User: The target is a CoA-binding protein from an Acidobacteriota bacterium: MISWQDILRKGKSIAIVGLSPKPWRASYGVAKYLKDAGYRIYPVNPELLSPFWGLPVSKNLSEIHEVDVVNVFRKSEDLSRLVHEICELPWTPKMCWFQLNMRLELSDEQRLTQKGILVVKDKCLMVEHRLMD
The starting design is a 72-residue minibinder: NEEIISAIREIISFLEKRELKKAKKKVEESMRQFKEDSDLQIHLMMMEAGGFADVEKDIKILKMLLADKESQ

Backbone model:
């Protein structure tokens, strides 16, 4: 079984769904950390002006090419729509990482795992990355 | 919301005075008390994981977060 640690060690690209331009927002801090750690960051947020940190910003996941990890910062009420969007993509990420305090419905999680996507929930990707060897 | 604001102010005060043991204790308490606040959780976790190595940065981010909370 491939672990989330293996995916992060080998992976190079991360989509940040819900990246905020406000420095005190969780999504800003995590995205900046991951960018500084060497990952290629793909900002996905319909309300974020392009470019951001010199990176092109996409309005949704269908506008980008395949990434290894989808890191999600969304309200719980928006997750089912996002999961549907992910399941309709012409590509499949290796992992979807739902940040702290998001209530992912079991049926939505099952849709992702049935497509072979590793699901991590209720953890901060930055914190877990810092704690890796 | 007033409890979160009070906690953030207290952490800032301890950091400004370089009372890091007290700041760490209050950070740990605040992480347990305010689990539903993602922005606070992330930044407190970052401060703890970083061992309070960059106090000035920690203060700066917390002041921005405080201002956001006060405007709500």
């Amino acid at each position: 079984m491939i672990s989330w640690q293996d995916i992060l060690r080998k992976g190079k690209s991360i989509a940040i769904v819900g990246l905020s331009p406000k420095p005190w927002r969780a999504s800003y801090g995590v995205a900046k950390y991951l960018k500084d750690a060497g990952y290629r960051i793909y900002p996905v947020n319909p309300e974020l002006l392009s470019p951001f940190w010199g990176l092109p910003v996409s309005k949704n996941l269908s506008e980008i090419h395949e990434v290894d990890v989808v890191n999600v910062f969304r309200k719980s009420e928006d997750l089912s729509r996002l999961v549907h969007e992910i399941c309709e993509l012409p590509w499949t990420p290796k992992m979807c990482w739902f940040q702290l305090n998001m209530r992912l419905e079991l049926s939505d999680e099952q849709r992702l795992t049935q497509k072979g996507i590793l699901v991590v929930k209720d953890k901060c990707l930055m914190v877990e990355h810092r704690l890796m060897d | 919301n007033e409890e979160i604001i009070s906690a953030i102010r207290e952490i800032i005060s301890f950091l400004e005075k370089r009372e890091l043991k007290k700041a760490k204790k209050k950070v740990e308490e605040s992480m347990r008390q305010f689990k539903e606040d993602s922005d606070l959780q992330i930044h407190l976790m970052m401060m703890e994981a970083g061992g309070f190595a960059d106090v000035e940065k920690d203060i700066k981010i917390l002041k921005m977060l405080l201002a956001d909370k006060e405007s709500q």
How does it sit?

Expert: In the binder's third helix, Ser38 hydrogen-bonds to target Leu100 and Asn101, Asp39 pairs with target Arg25, and Ile42, Met45 and Met46 make nonpolar contacts. Its fourth helix rests against target Trp24. All structures and binding changes here are computed, with no confirmation by measurement. Each design is compared with the baseline, the best so far.

User: Binder Glu36 grazes target Asn101, and Met64 lies against target Pro23 and Trp24. Do E36Y and M64F weaken the interaction?

Expert: Yes, they are predicted to weaken it. No reliable pose emerges, so neither aromatic swap can be singled out.

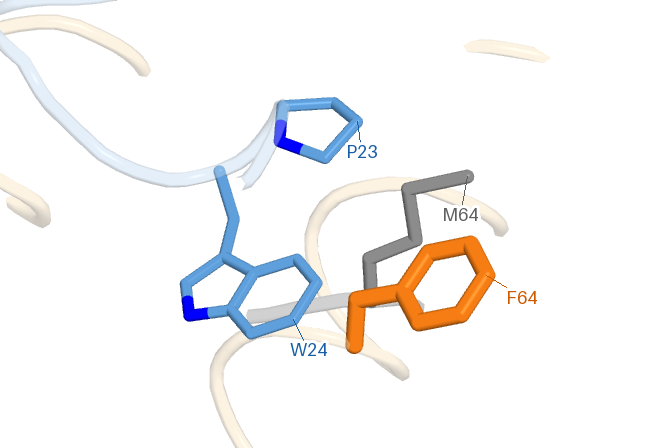
M64F beside target Pro23 and Trp24, with the old side chain gray, the new one orange and target residues blue. Only one of the repeated predictions is pictured each time, with dashes for its possible hydrogen bonds; some don't hold up in repeat predictions, and the text doesn't count them.

User: Binder Ser38 bonds to target Leu100 and Asn101, and Asp39 to target Arg25 and Ala26. How do S38Q and D39P change affinity?

Expert: They probably lower it sharply, and the modelled placement is uncertain. Proline removes the charge and may distort the helix, though glutamine could contribute.

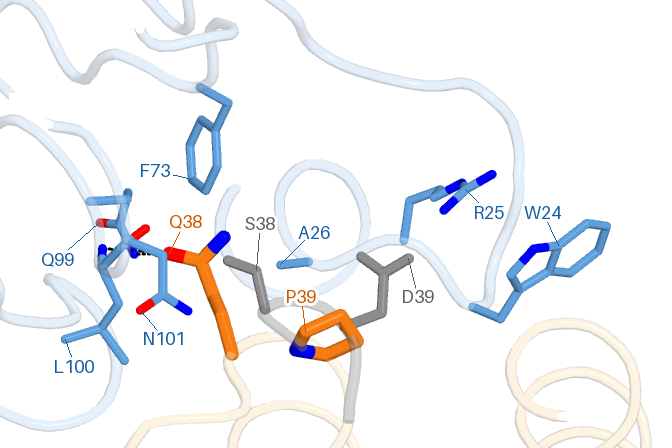
S38Q and D39P near target Arg25, Ala26, Leu100 and Asn101.

User: With D39L alone replacing that salt bridge to target Arg25, does the binder attach better?

Expert: No, it is predicted to attach far less well, without a dependable pose. Leucine is similar in size to aspartate, so the lost charge and hydrogen bonding likely matter.

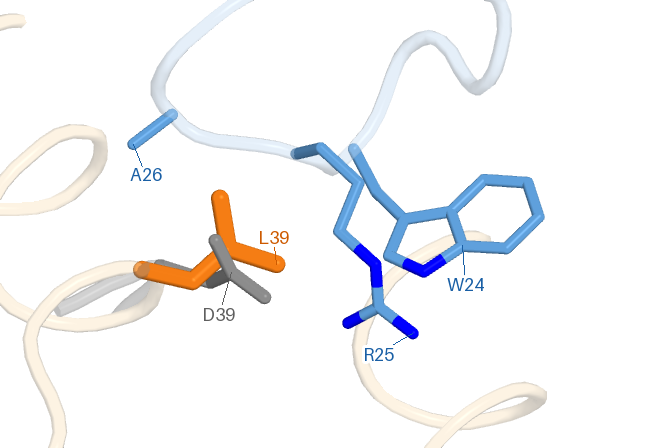
D39L overlaid on the earlier pose, near target Trp24, Arg25 and Ala26.

User: Binder Asp39 and Asp68 both pair with target Arg25, while Ile42 touches target Ala26, Leu100 and Cys124. Do D39E, I42L and D68N compromise binding?

Expert: Yes, severely in the prediction, leaving no trustworthy pose. These conservative swaps alter reach, branching and charge together, so the cause is unresolved.

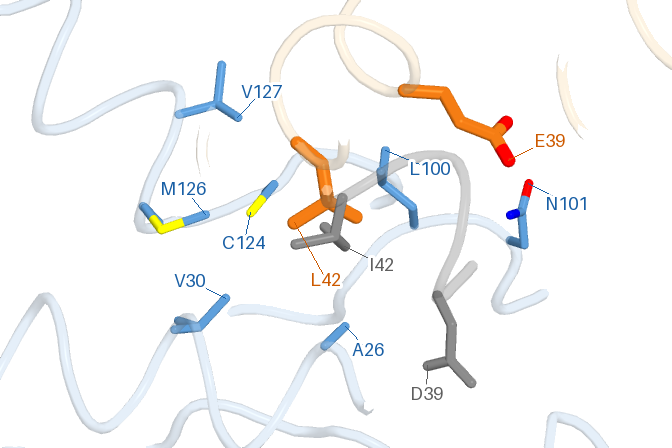
I42L and D39E near target Ala26, Leu100 and Cys124.

User: Binder Lys35, in a loop, makes a backbone hydrogen bond to target Asn101. How does K35M fare?

Expert: About equally, by prediction, so the baseline stays. Met35 makes no lasting contact, and binder Asp68 loses its hydrogen bond to target Trp24, suggesting both bonds are dispensable here.

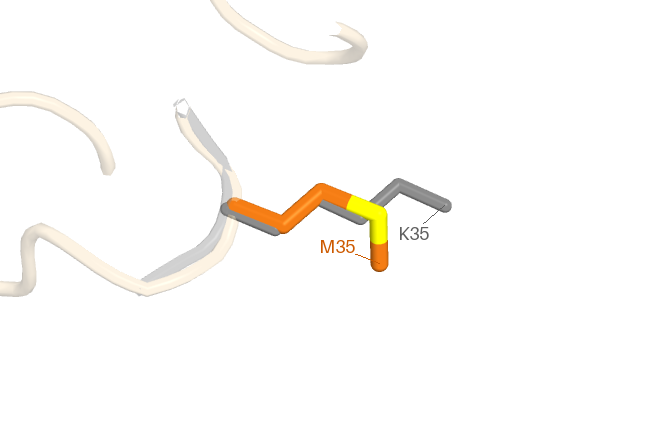
K35M with the old binder overlaid on the new pose and no target residue close enough to draw.

User: Binder Asp37 brushes target Asn101, Met46 meets target Met126, and Leu65 meets target Trp24. Do D37L, M46Q and L65W weaken the interaction?

Expert: Yes, the predicted weakening is large, and the pose is unreliable. Lost nonpolar packing or crowding by tryptophan could be responsible.

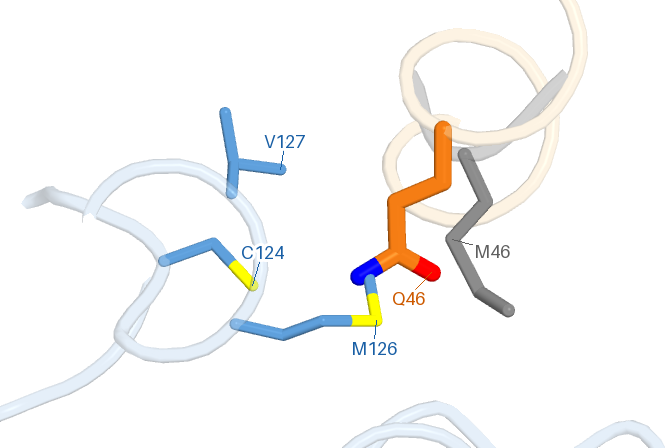
M46Q overlaid on the earlier pose, near target Cys124, Met126 and Val127.

User: Binder Met45 rests on target Val127. How does M45W change affinity?

Expert: Predicted affinity is about unchanged, so the swap is dropped. Trp45 spreads across target Met126, Val127 and Arg130, where there seems to be room for bulk but little reward.

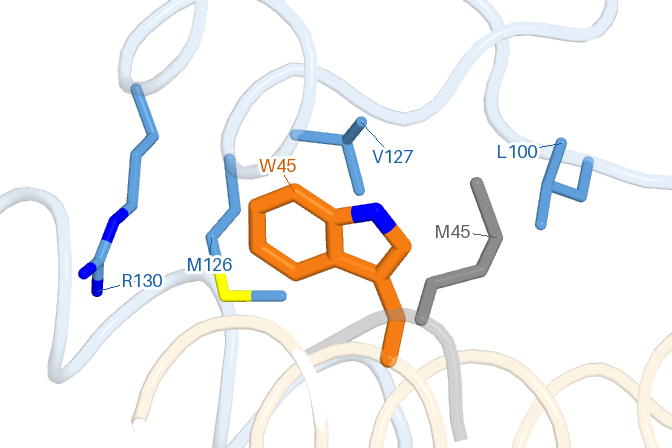
M45W beside target Met126, Val127 and Arg130.

User: Binder Asp39 pairs with target Arg25, Ala49 skims target Arg130, and Met64 covers target Pro23 and Trp24. After D39F, A49W and M64V, does the binder attach better?

Expert: No, computed attachment is much poorer, with no convincing pose. Losing aspartate could suffice, judging from D39L.

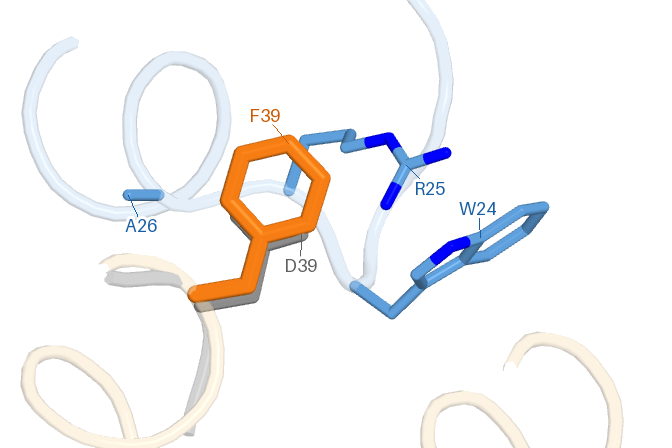
D39F overlaid on the earlier pose, near target Trp24, Arg25 and Ala26.

User: Binder Glu36 and Gly50 lightly touch target Asn101 and Arg130, respectively. Do E36Q and G50Q, with D39W at the salt bridge, compromise binding?

Expert: Yes, predicted binding suffers greatly. The new contacts are uncertain, but removing the carboxylate is again a likely cause.

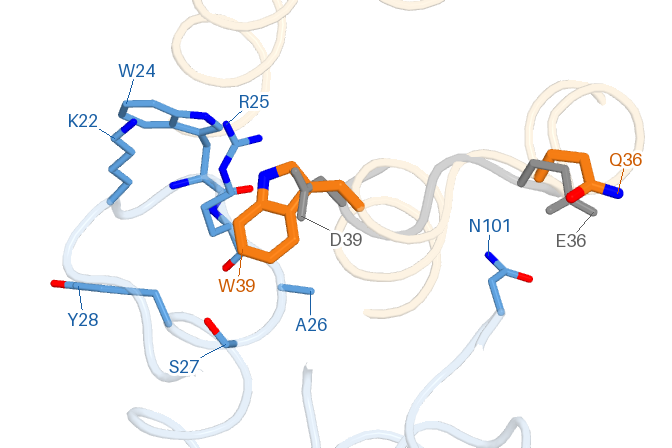
D39W and E36Q overlaid on the earlier pose, near target Arg25, Ala26 and Asn101.

User: Binder Ile42 touches target Ala26, Leu100 and Cys124, while binder Ser71 has no stable contact. How does the I42V, S71A design fare?

Expert: It is predicted to fare better and becomes the baseline. Val42 sits against target Ala26 and Val30, and binder Met46 reaches target Gly29. Ala71 makes no lasting contact, so valine's smaller size may improve the seating, though neither swap is isolated.

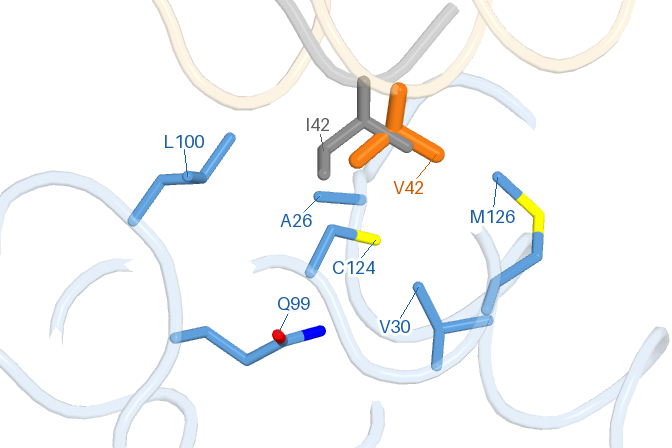
I42V among target Ala26, Val30, Leu100 and Cys124.

User: Binder Met64 covers target Pro23 and Trp24, and Asp68 contacts target Trp24 and Arg25. Do M64E and D68Q weaken the interaction?

Expert: Yes, the modelled interaction weakens. Glu64 hardly reaches either ring, and Gln68 stays on target Trp24 without the salt bridge. Either loss could explain it.

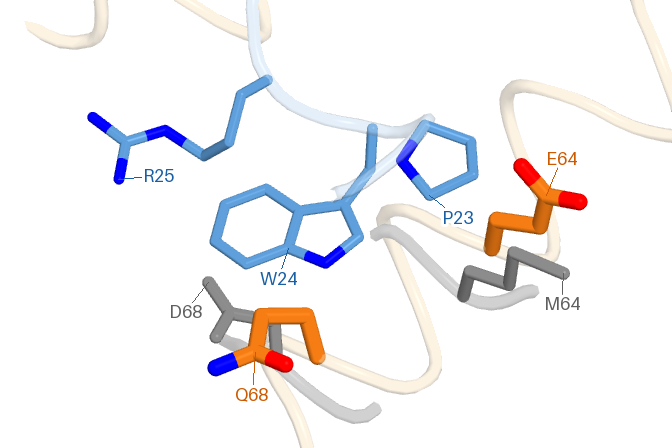
D68Q and M64E beside target Pro23, Trp24 and Arg25.

User: Binder Ser38 hydrogen-bonds to target Asn101 and the backbone of target Leu100. How does S38T change affinity?

Expert: It is expected to raise it and joins the baseline. Thr38 keeps only the Asn101 bond, while binder Met45 gains packing against target Leu100. The added methyl may settle the helix more favorably.

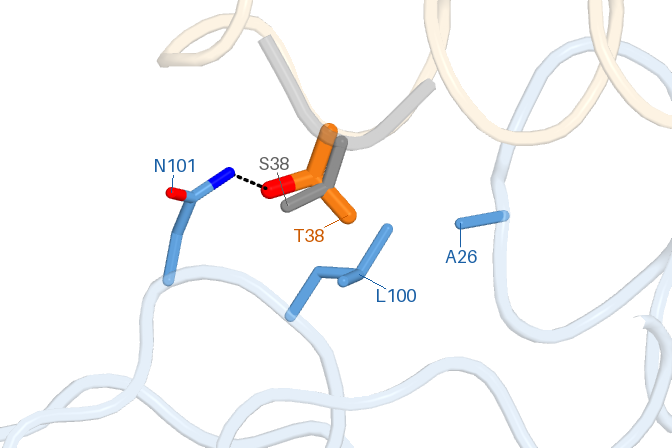
S38T near target Ala26, Leu100 and Asn101.

User: Binder Thr38 now bonds to target Asn101. After T38H, does the binder attach better?

Expert: No, it is predicted to attach less well. His38 nestles among target Ala26, Phe73, Gln99, Leu100 and Cys124 and bonds to Gln99. However, binder positions 35 and 38 both lose their bonds to target Asn101, which may outweigh that packing.

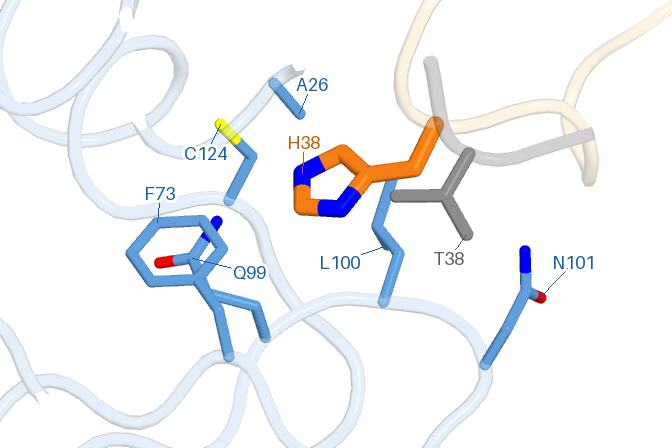
T38H among target Phe73, Gln99, Leu100 and Asn101.

User: Binder Lys35 bonds to target Asn101, Asp37 grazes it, and Met46 lies on target Gly29 and Met126. Do K35R, D37T and M46K compromise binding?

Expert: Yes, heavily, according to the prediction. Arg35 loses the bond, Thr37 has no persistent contact, and Lys46 retains only target Met126. A positive charge may suit that nonpolar spot poorly, but the loop swaps could share the blame.

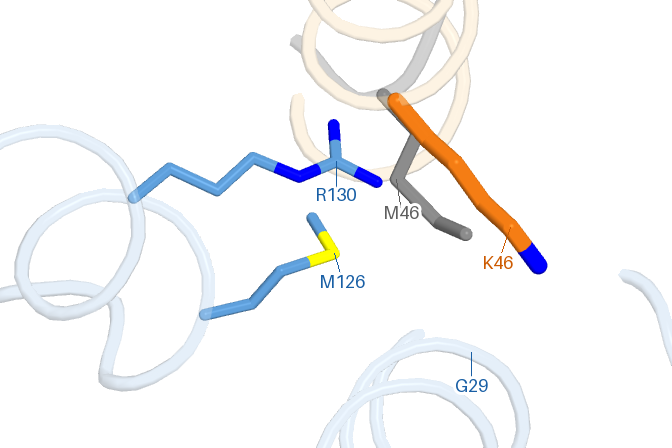
M46K near target Gly29, Met126 and Arg130.

User: Binder Glu36 skims target Asn101, and Val42 touches target Ala26. How does the E36D, V42I design fare?

Expert: It fares worse in the prediction. Asp36 remains peripheral, and Ile42 regains target Leu100 and Cys124, while binder Ala49 loses a backbone bond to target Arg130. This fits a preference for valine without proving it.

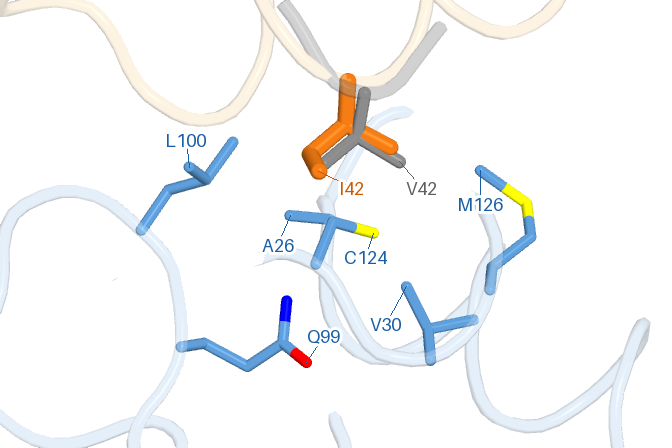
V42I among target Ala26, Leu100 and Cys124.

User: Binder Glu36 brushes target Asn101, Thr38 bonds to it, and Asp68 leans on target Trp24. Do E36R, T38H and D68E weaken the interaction?

Expert: No, the predicted interaction tightens, and all three enter the baseline. Arg36 lies along target Leu100, bonds to target Asn101 and forms a salt bridge with target Asp122. His38 fills the pocket by target Phe73 again. Glu68 hydrogen-bonds to target Trp24 and pairs with target Arg25. Arginine may supply the Asn101 bonding that histidine alone gives up, though the contributions are not separated.

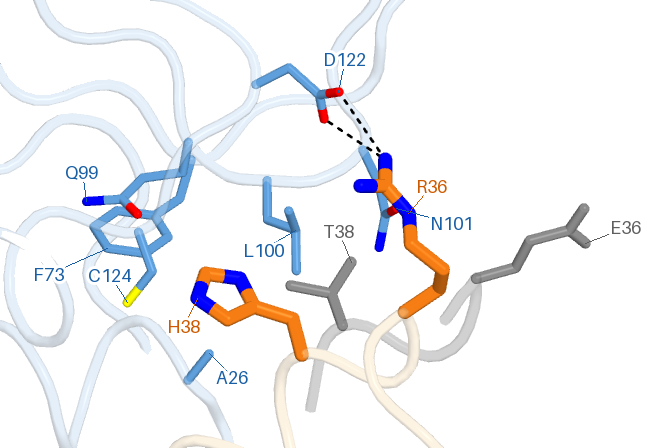
T38H and E36R near target Phe73, Leu100, Asn101 and Asp122.

User: Binder His43, initially on target Trp24, now lacks a steady partner. How does H43V change affinity?

Expert: It raises predicted affinity and is carried forward. Val43 packs against target Trp24, and binder Met46 gains target Lys32. A compact nonpolar group probably suits the indole better than an idle histidine does.

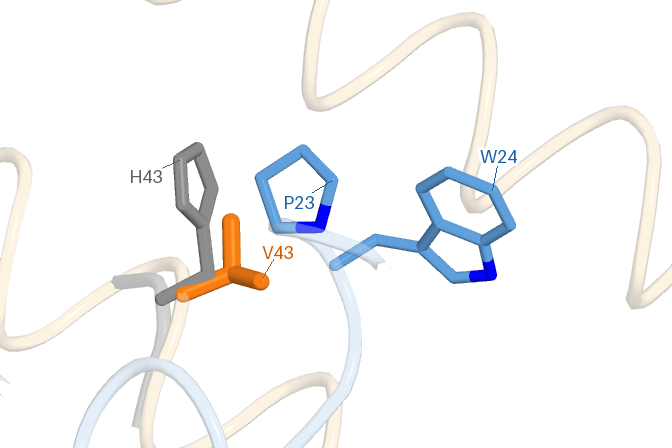
H43V beside target Pro23 and Trp24.

User: Binder Arg36 engages target Leu100, Asn101 and Asp122, Ile61 touches target Pro23 and Trp24, and Glu68 bonds to target Trp24 and Arg25. After R36L, I61L and E68F, does the binder attach better?

Expert: No, modelled attachment is far poorer. Leu36 keeps only a backbone bond to target Asn101, Leu61 packs as isoleucine does, and Phe68 touches the same partners without polar bonds. Losing the salt bridges is a plausible cause.

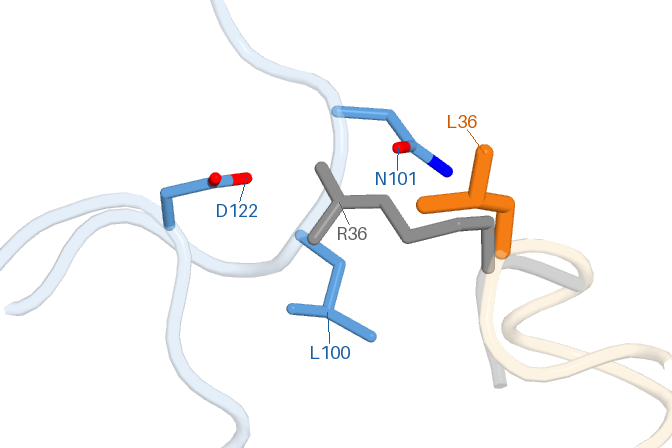
R36L near target Leu100, Asn101 and Asp122.

User: Does R36L alone, replacing the arginine paired with target Asp122, compromise binding?

Expert: Yes, predicted binding drops steeply. Leu36 merely grazes target Asn101, suggesting that arginine's reach, charge and hydrogen bonds are central to this baseline.

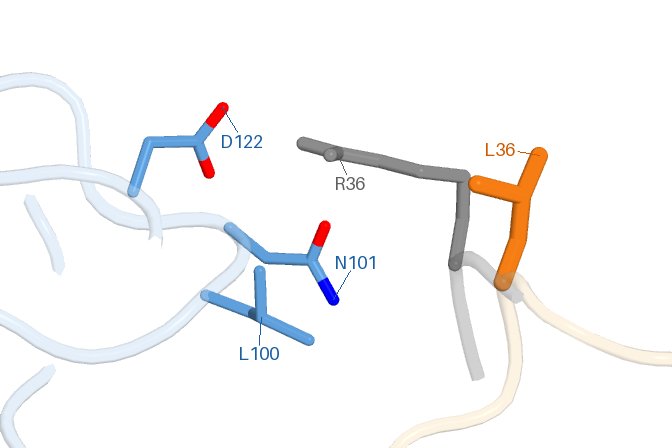
R36L beside target Leu100, Asn101 and Asp122.

User: Which design is best overall, and what does this target want?

Expert: The best carries E36R, S38H, I42V, H43V, D68E and S71A relative to the start: NEEIISAIREIISFLEKRELKKAKKKVEESMRQFKRDHDLQVVLMMMEAGGFADVEKDIKILKMLLAEKEAQ

It is predicted to bind far better than the starting design, with a confidently modelled interface.

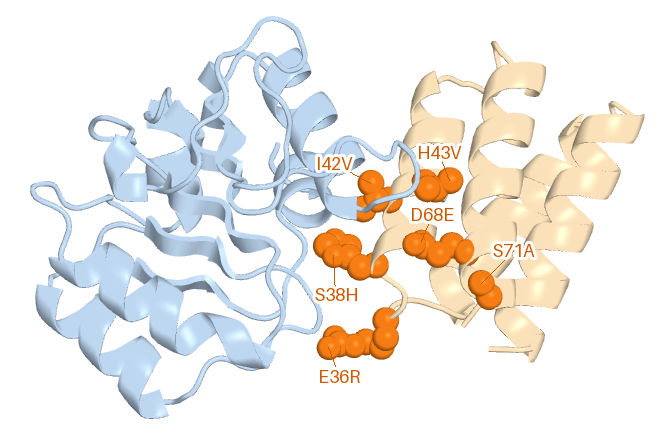
The final complex, with the target pale blue, the binder pale orange and side chains that differ from the start as orange spheres.

The predictions favor charged anchors on the binder: Arg36 for target Asp122 and Asn101, Asp39 for target Arg25, and an acid at 68 for target Arg25 and Trp24. His38 fills the pocket by target Phe73, apparently suiting it only when target Asn101 has another partner.

They also favor compact valines at binder positions 42 and 43, methionines at 45 and 46 against the helix bearing target Met126, and nonpolar side chains at 61, 64 and 65 around target Trp24. Extra bulk at 45 brings no predicted gain. They argue most directly against trading Asp39 or Arg36 for a nonpolar residue and, more tentatively because those swaps come in combinations, against a larger residue at 42, polar residues at 46 or 64, and a neutral one at 68.